Side-chain swaps in a minibinder against a Kribbella lipoprotein

The target, a predicted COG4315 family lipoprotein from Kribbella (possibly one domain of it): MPPTEAPGTTPPGDDGTERAVVVKGGTTKLGPTAVDAEGFTLYLSTLDGTDPPVSVCNTKTCLSAWKPVYVRDGAPVAGAGVEQSKLGTVVRRDKDVQATLGGWPLYRFAKDQKPGDVLGEGLKGTWHAISPEGKKAVASTP

The starting 66-residue binder: SEEEELEEKRLNLDLIADAMLAAIREGSARRFFYHYDIMRRYGEAMGLREDAERRLRALMEAFRRA

In silico complex, binder last:
Amino acid sequence: MPPTEAPGTTPPGDDGTERAVVVKGGTTKLGPTAVDAEGFTLYLSTLDGTDPPVSVCNTKTCLSAWKPVYVRDGAPVAGAGVEQSKLGTVVRRDKDVQATLGGWPLYRFAKDQKPGDVLGEGLKGTWHAISPEGKKAVASTP
Amino acid sequence: SEEEELEEKRLNLDLIADAMLAAIREGSARRFFYHYDIMRRYGEAMGLREDAERRLRALMEAFRRA
């Protein structure tokens, strides 16, 4: 009676596919932008704190739109364009651990549909794509 | 519900207050005032301005006494 599902296929990214949280440099229409392993834009909220990090996106309404970048095991891993020393973590109110960049708790925006989307930029005047250096992605010209 | 969301927002004020209290214990005026600004802005954004201001007055008193 073989199982139709191997034990390592139930929890997504947990058992047989250990996935480090990766934060790397990418490019969007805003310029250099930090992205996750799949290339999706990462965001900060200016209502969060950075030293020490404090995440205040904890209500059901906030979490329905803004998905924390959770760290399951170990520490977040820097990809190309991001310095490992700028990555860190914050323990959320519910005890889950969230990745930070430059002290900013990191999020995905639920309505971004593909890499390069920045549909969350500027929402409520507080949400901004984060640069690979851990600052608001600034559309300033060189 | 609105009541549950409002309570979650008040719990977020507690998180910011905890950071400010930690700054007091560390003797860090910079971190205290950094989070002071966070609490003020969060309160305004979430419709909790008076609650935030009340908390900020109490935290400022604690800061001055430290």

The site was mostly loop: target residues T46 to P52, V54 to V56, N58, T59 and R93, plus the helical K60 and T61. Two binder helices faced it. Below, residues numbered up to 45 are the binder's, and higher numbers are the target's. Nothing was tested at the bench; all structures and binding outcomes were computed. Each mutant was built on and compared with the current lead, initially the starting binder.

1. E5D+E8S+R30W. On helix 1, E5 had hydrogen-bonded to T59, T61 and the K60 and T61 backbone, while E8 lay against T59 and salt-bridged R93. On helix 2, R30 had paired with D51. The mutant scored far below the start. D5 kept bonds to K60 and T61, S8 hydrogen-bonded to R93, and W30 only grazed D51. Losing both salt bridges may have contributed.

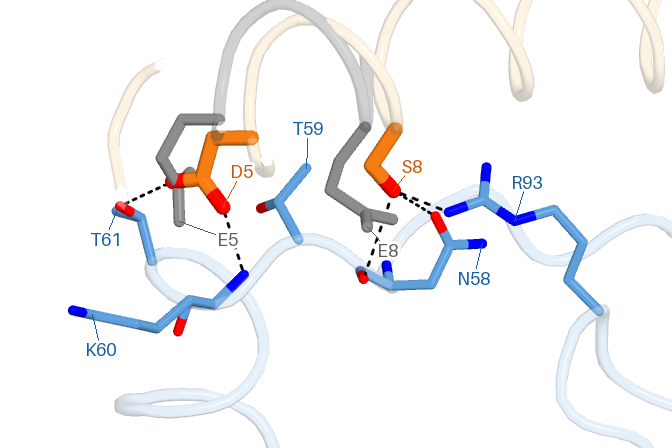
E5D and E8S near T59, K60, T61 and R93, with old side chains gray, new ones orange and target residues blue. Throughout, dashed lines are the polar contacts of just the one model drawn; the text follows the consensus of the predictions, so the two can differ.

2. L11F. L11, on helix 1, had rested against R93. The result was a large predicted loss. The model could not place this mutant reliably, so crowding by the larger ring was only a guess.

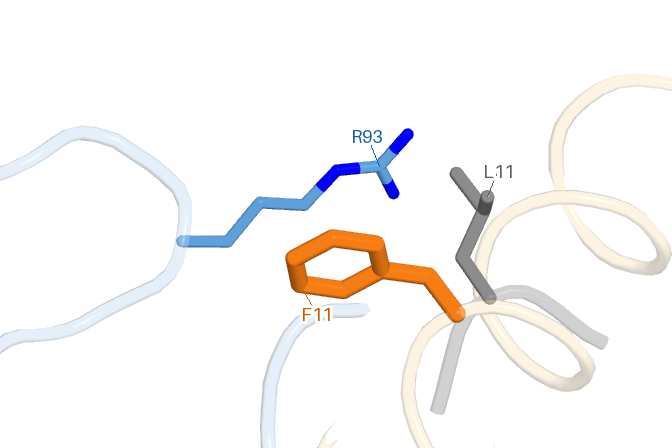
L11F beside target R93.

3. E5A+E8M. These glutamates had supplied hydrogen bonds around T59 to T61 and a salt bridge to R93. By the model, the mutant was much less likely to bind. No dependable pose emerged, plausibly because nonpolar side chains could replace neither interaction.

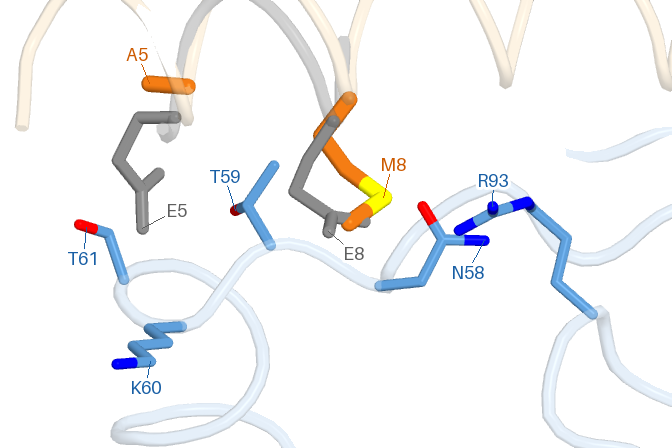
E5A and E8M with target N58 to T61 and R93.

4. E5T+I38V. E5 had bonded to T59 through T61, and helix 2's I38 had skimmed T46 to G49. This one scored below the current lead. T5 made no lasting contact, probably being too short, and E8 lost its salt bridge. New contacts of V38 with G49, H35 with D51 and A45 with L47 apparently did not compensate.

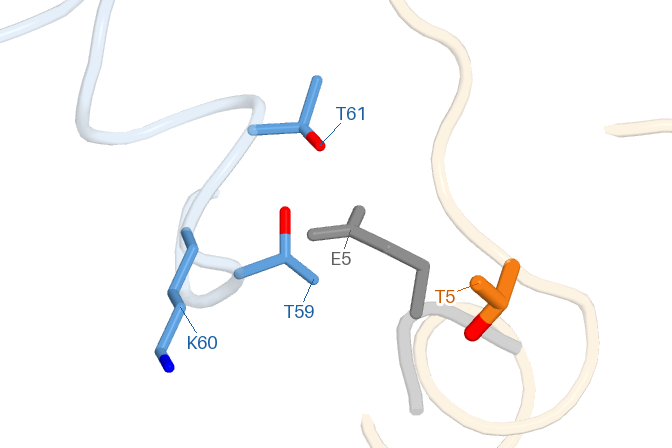
E5T near target T59, K60 and T61.

5. E8Q+I16W+Y34N. E8 had touched T59 and R93, I16 had met V56, and helix 2's Y34 had covered G49 and hydrogen-bonded to T50. Predicted binding was essentially unchanged, and the current lead stayed. Q8 bonded to R93 only through its backbone, and N34 held the T50 backbone. W16 spanned V54 and V56, L15 reached V54, and H35 bonded to T50, perhaps offsetting the lost salt bridge.

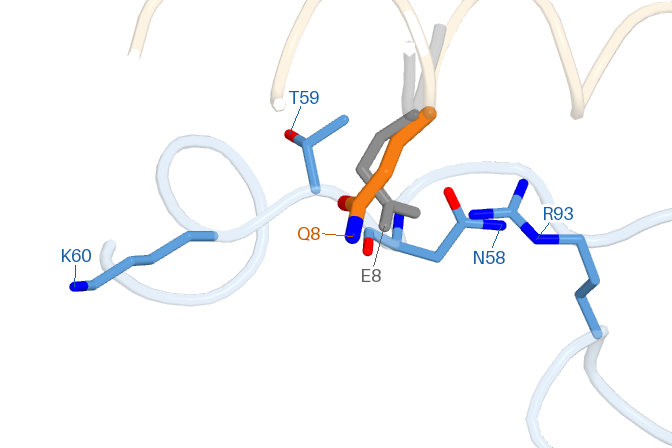
E8Q among target N58, T59, K60 and R93.

6. Y34L+Y42M+A45I. Along helix 2, Y34 had engaged G49 and T50, Y42 had leaned on L47 and V56, and A45 had brushed L47. The mutant was expected to be a much weaker binder. L34 met D51, M42 kept only V56, and I45 sat against L47. Leucine could not make the T50 hydrogen bonds, a possible cause given that asparagine had kept one.

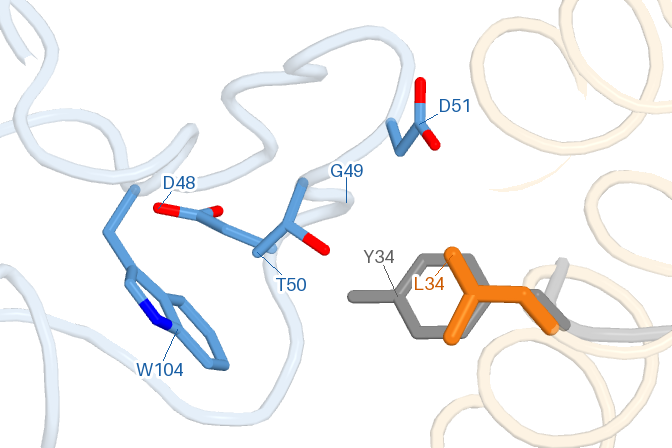
Y34L beside target D48 to D51.

7. N12S+R31F. N12, on helix 1, had lain against V56 and hydrogen-bonded to its backbone, N58 and R93. R31 had salt-bridged D51. A large predicted loss followed. S12 kept the bonds to V56 and N58 but missed R93, F31 touched D51 without a charge to offer, and E8 lost its salt bridge. Weaker holds on both charged target residues were a likely reason.

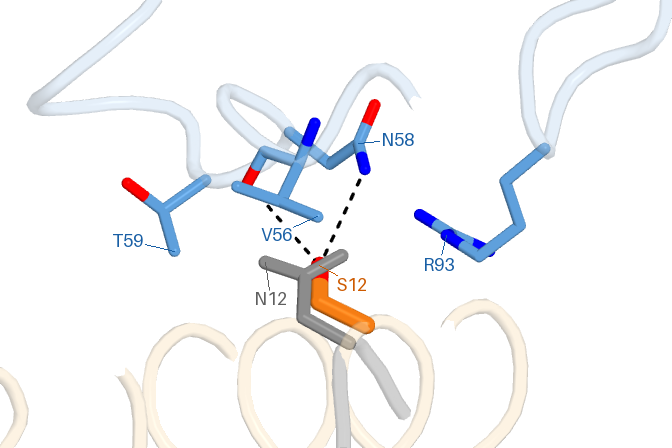
N12S with target V56, N58, T59 and R93.

8. E5D. This time only E5, with its bonds to T59, K60 and T61, was changed. The mutant scored far below the current lead. D5 touched T59 and bonded only to the K60 backbone. With the charge unchanged, reach seemed to be what mattered, and this swap could have accounted for much of the first mutant's loss.

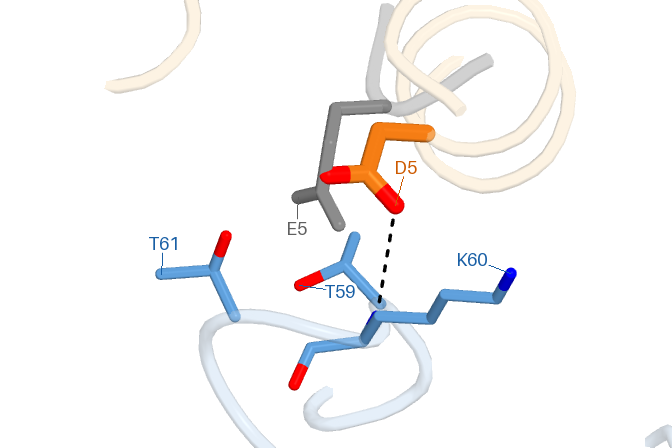
E5D against target T59, K60 and T61.

9. N12D. The amide of N12 had bonded to N58, R93 and the V56 backbone. The swap gave a predicted gain and became the current lead. D12 stayed against V56, kept the N58 bond and formed a salt bridge with R93. That charge pair probably outweighed the lost backbone bond and Y42's lost contact with L47.

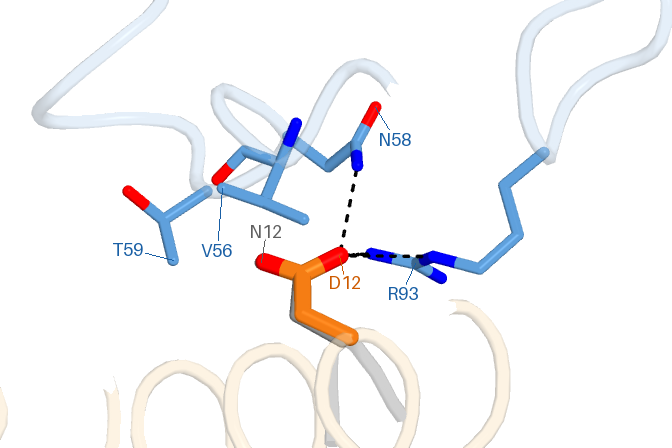
N12D among target V56, N58, T59 and R93.

10. E8Y+Y42V. E8 had touched T59 and paired with R93, and Y42 had rested on V56. The model made this mutant far less likely to bind. Its placement was too uncertain to show whether trading the acid for a ring or shrinking position 42 mattered more.

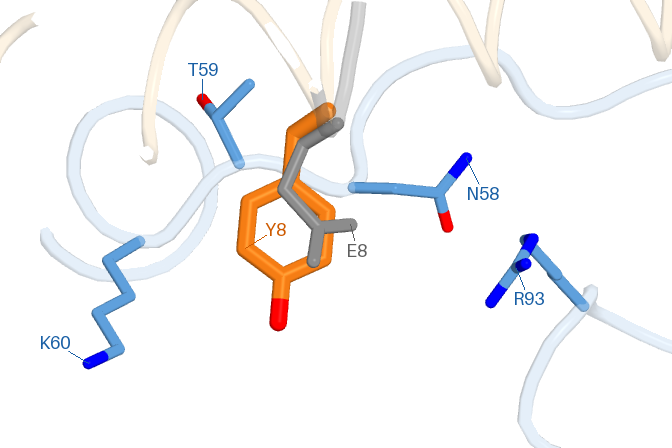
E8Y near target N58, T59, K60 and R93.

11. E8D+L15F. Both E8 and L15 had contacted R93, with E8 also meeting T59. The mutant scored above the current lead and replaced it. D8 kept those contacts, including the salt bridge, and added a bond to the K60 backbone, while F15 stayed against R93. R31 reached P52 and Y34 reached D51, though E5 lost its hold on T59 and K60. The binder may have settled differently, but neither swap could be credited alone.

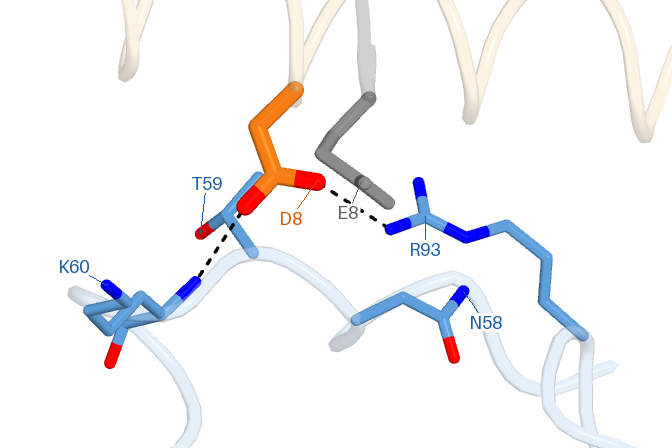
E8D with target N58, T59, K60 and R93.

12. F15L+H35F+I38V. F15 had lain against R93, while on helix 2, H35 had grazed V54 and I38 had pressed against it. This mutant was expected to be a stronger binder and became the current lead. The restored L15 touched V54 and R93, F35 spread across G49, D51, P52 and V54, and V38 only skimmed the loop. E5 regained T59 and K60, while D8 released K60. The broad footprint of F35 was an appealing explanation, although the swap was not isolated.

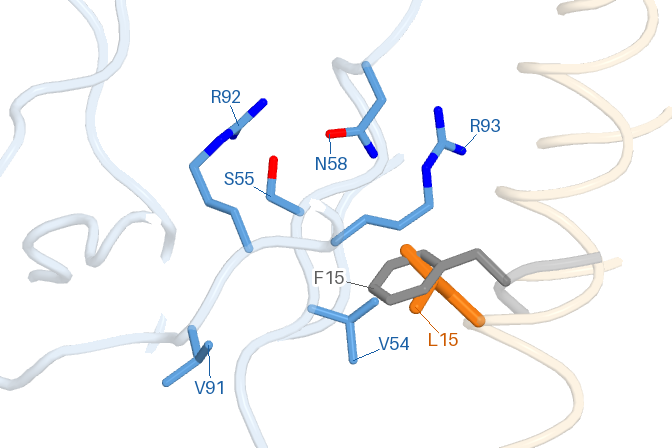
F15L near target V54, S55 and V91 to R93.

13. L15R+F35H+A45P. L15 had met V54 and R93, F35 had covered the loop from G49 to V54, and A45 had touched L47. The predicted loss was large. R15 bonded to the V91 backbone and lay against R92 and R93, H35 held only G49 and T50, and P45 lost steady contact. Charge repulsion, a smaller nonpolar footprint and proline's strain on a helix were all plausible causes.

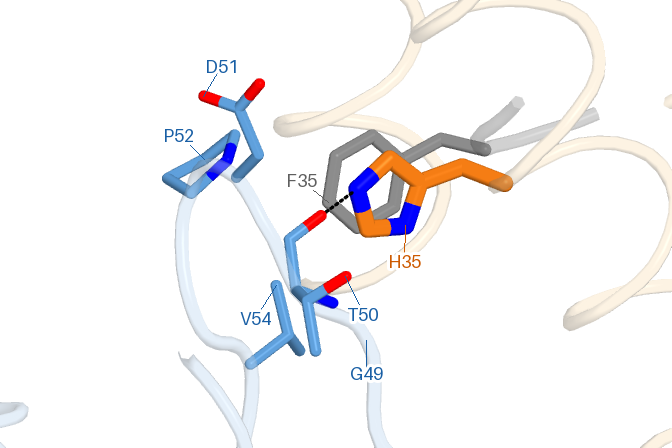
F35H over target G49 to P52 and V54.

14. R41H. R41, on helix 2, had hydrogen-bonded to the T46 backbone. The mutant scored about level with the current lead and was not kept. H41 merely brushed L47, suggesting that the lost bond had contributed little.

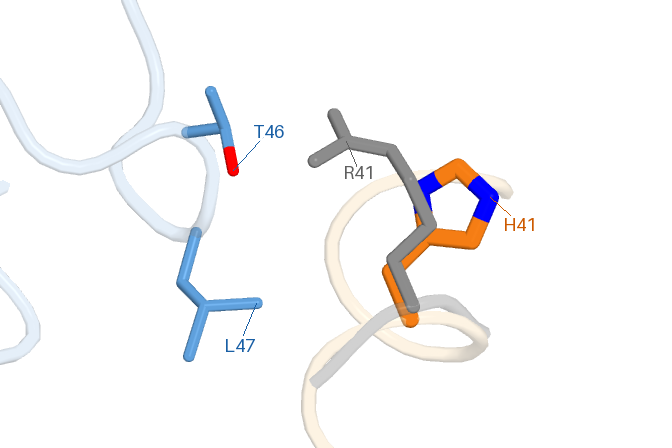
R41H beside target T46 and L47.

15. D8F+K9S. D8 had touched T59 and salt-bridged R93, and K9 had only grazed T59. The mutant was expected to be a weaker binder. F8 lay against T59 and R93 with a backbone bond to the latter, and S9 remained marginal. The missing salt bridge was the likelier cause, though Q8 had gone without it in a different combination at no net cost.

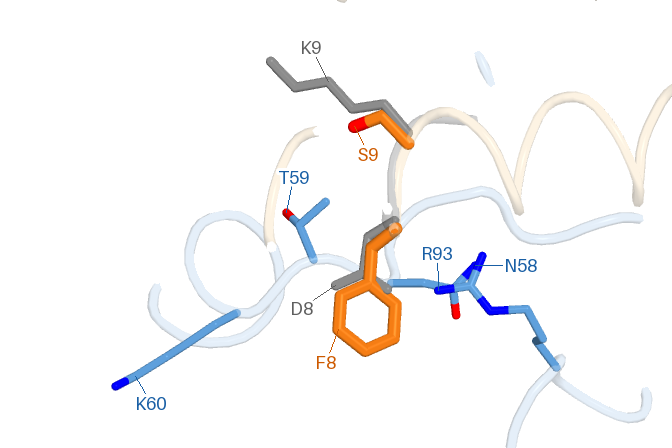
D8F and K9S near target N58, T59, K60 and R93.

16. D12N+Y42F. D12 had contacted V56 and N58 and paired with R93, while Y42 had leaned on V56. This mutant scored far below the current lead. N12 recovered its original hydrogen bonds without the salt bridge, and F42 still met V56. That pointed to the charge at position 12, in line with mutant 9, though the missing hydroxyl could also have mattered.

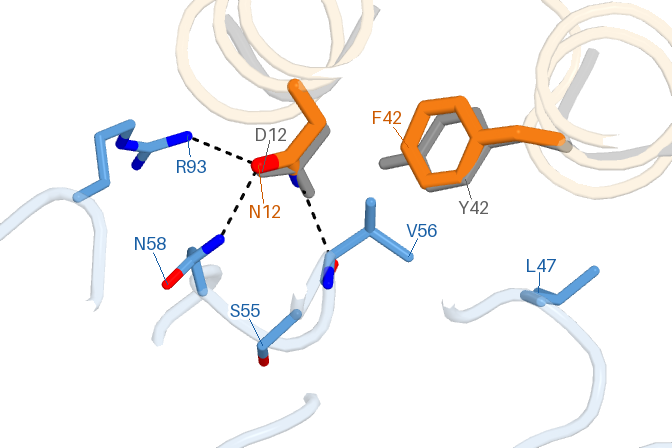
D12N and Y42F with target L47, V56, N58 and R93.

17. D8L+D12N. Both aspartates had formed salt bridges with R93. By the model, binding became much less likely. There was no trustworthy pose to inspect, but leaving R93 without either acidic partner was a reasonable explanation.

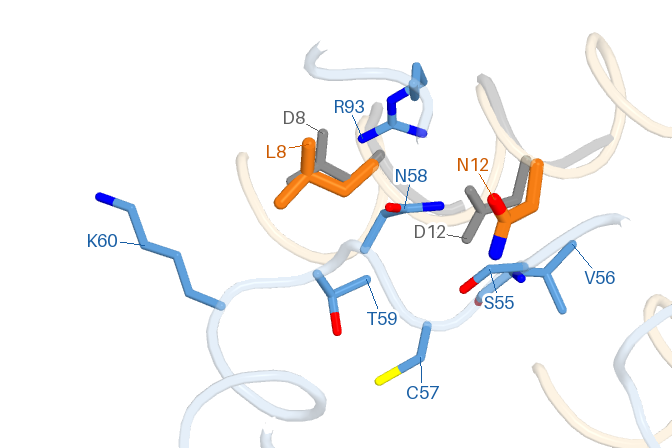
D8L and D12N laid onto the earlier design's pose, near target S55 to K60 and R93.

The best design was mutant 12, carrying E8D+N12D+H35F+I38V. It scored far above the start, with a confidently modelled interface: SEEEELEDKRLDLDLIADAMLAAIREGSARRFFYFYDVMRRYGEAMGLREDAERRLRALMEAFRRA

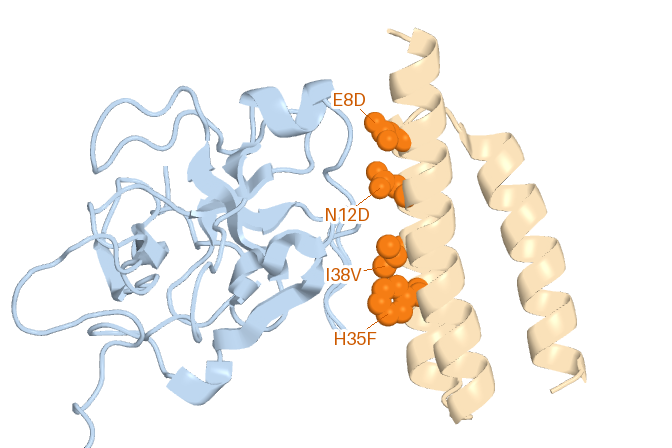
The final complex, with the target pale blue, the binder pale orange and side chains that differ from the start as orange spheres.

On helix 1, the predictions favored surrounding target R93 with acids at binder positions 8 and 12 and leucines at 11 and 15. Aspartate at 12 had the cleanest support, and position 5 needed glutamate's length to bond around T59 to T61. On helix 2, the favored design offered R30 and R31 to D51, a hydrogen-bonding side chain at 34 to T50, and phenylalanine at 35 to the G49 to V54 loop. I16 and Y42 covered V56, although these residues were never changed alone. Position 41 tolerated histidine.

The predictions argued most directly against shortening E5, putting phenylalanine at 11 or removing the charge at 12. On the weaker evidence of combined swaps, they also disfavored nonpolar residues at 8, arginine at 15, proline at 45 and giving up the salt bridges to D51.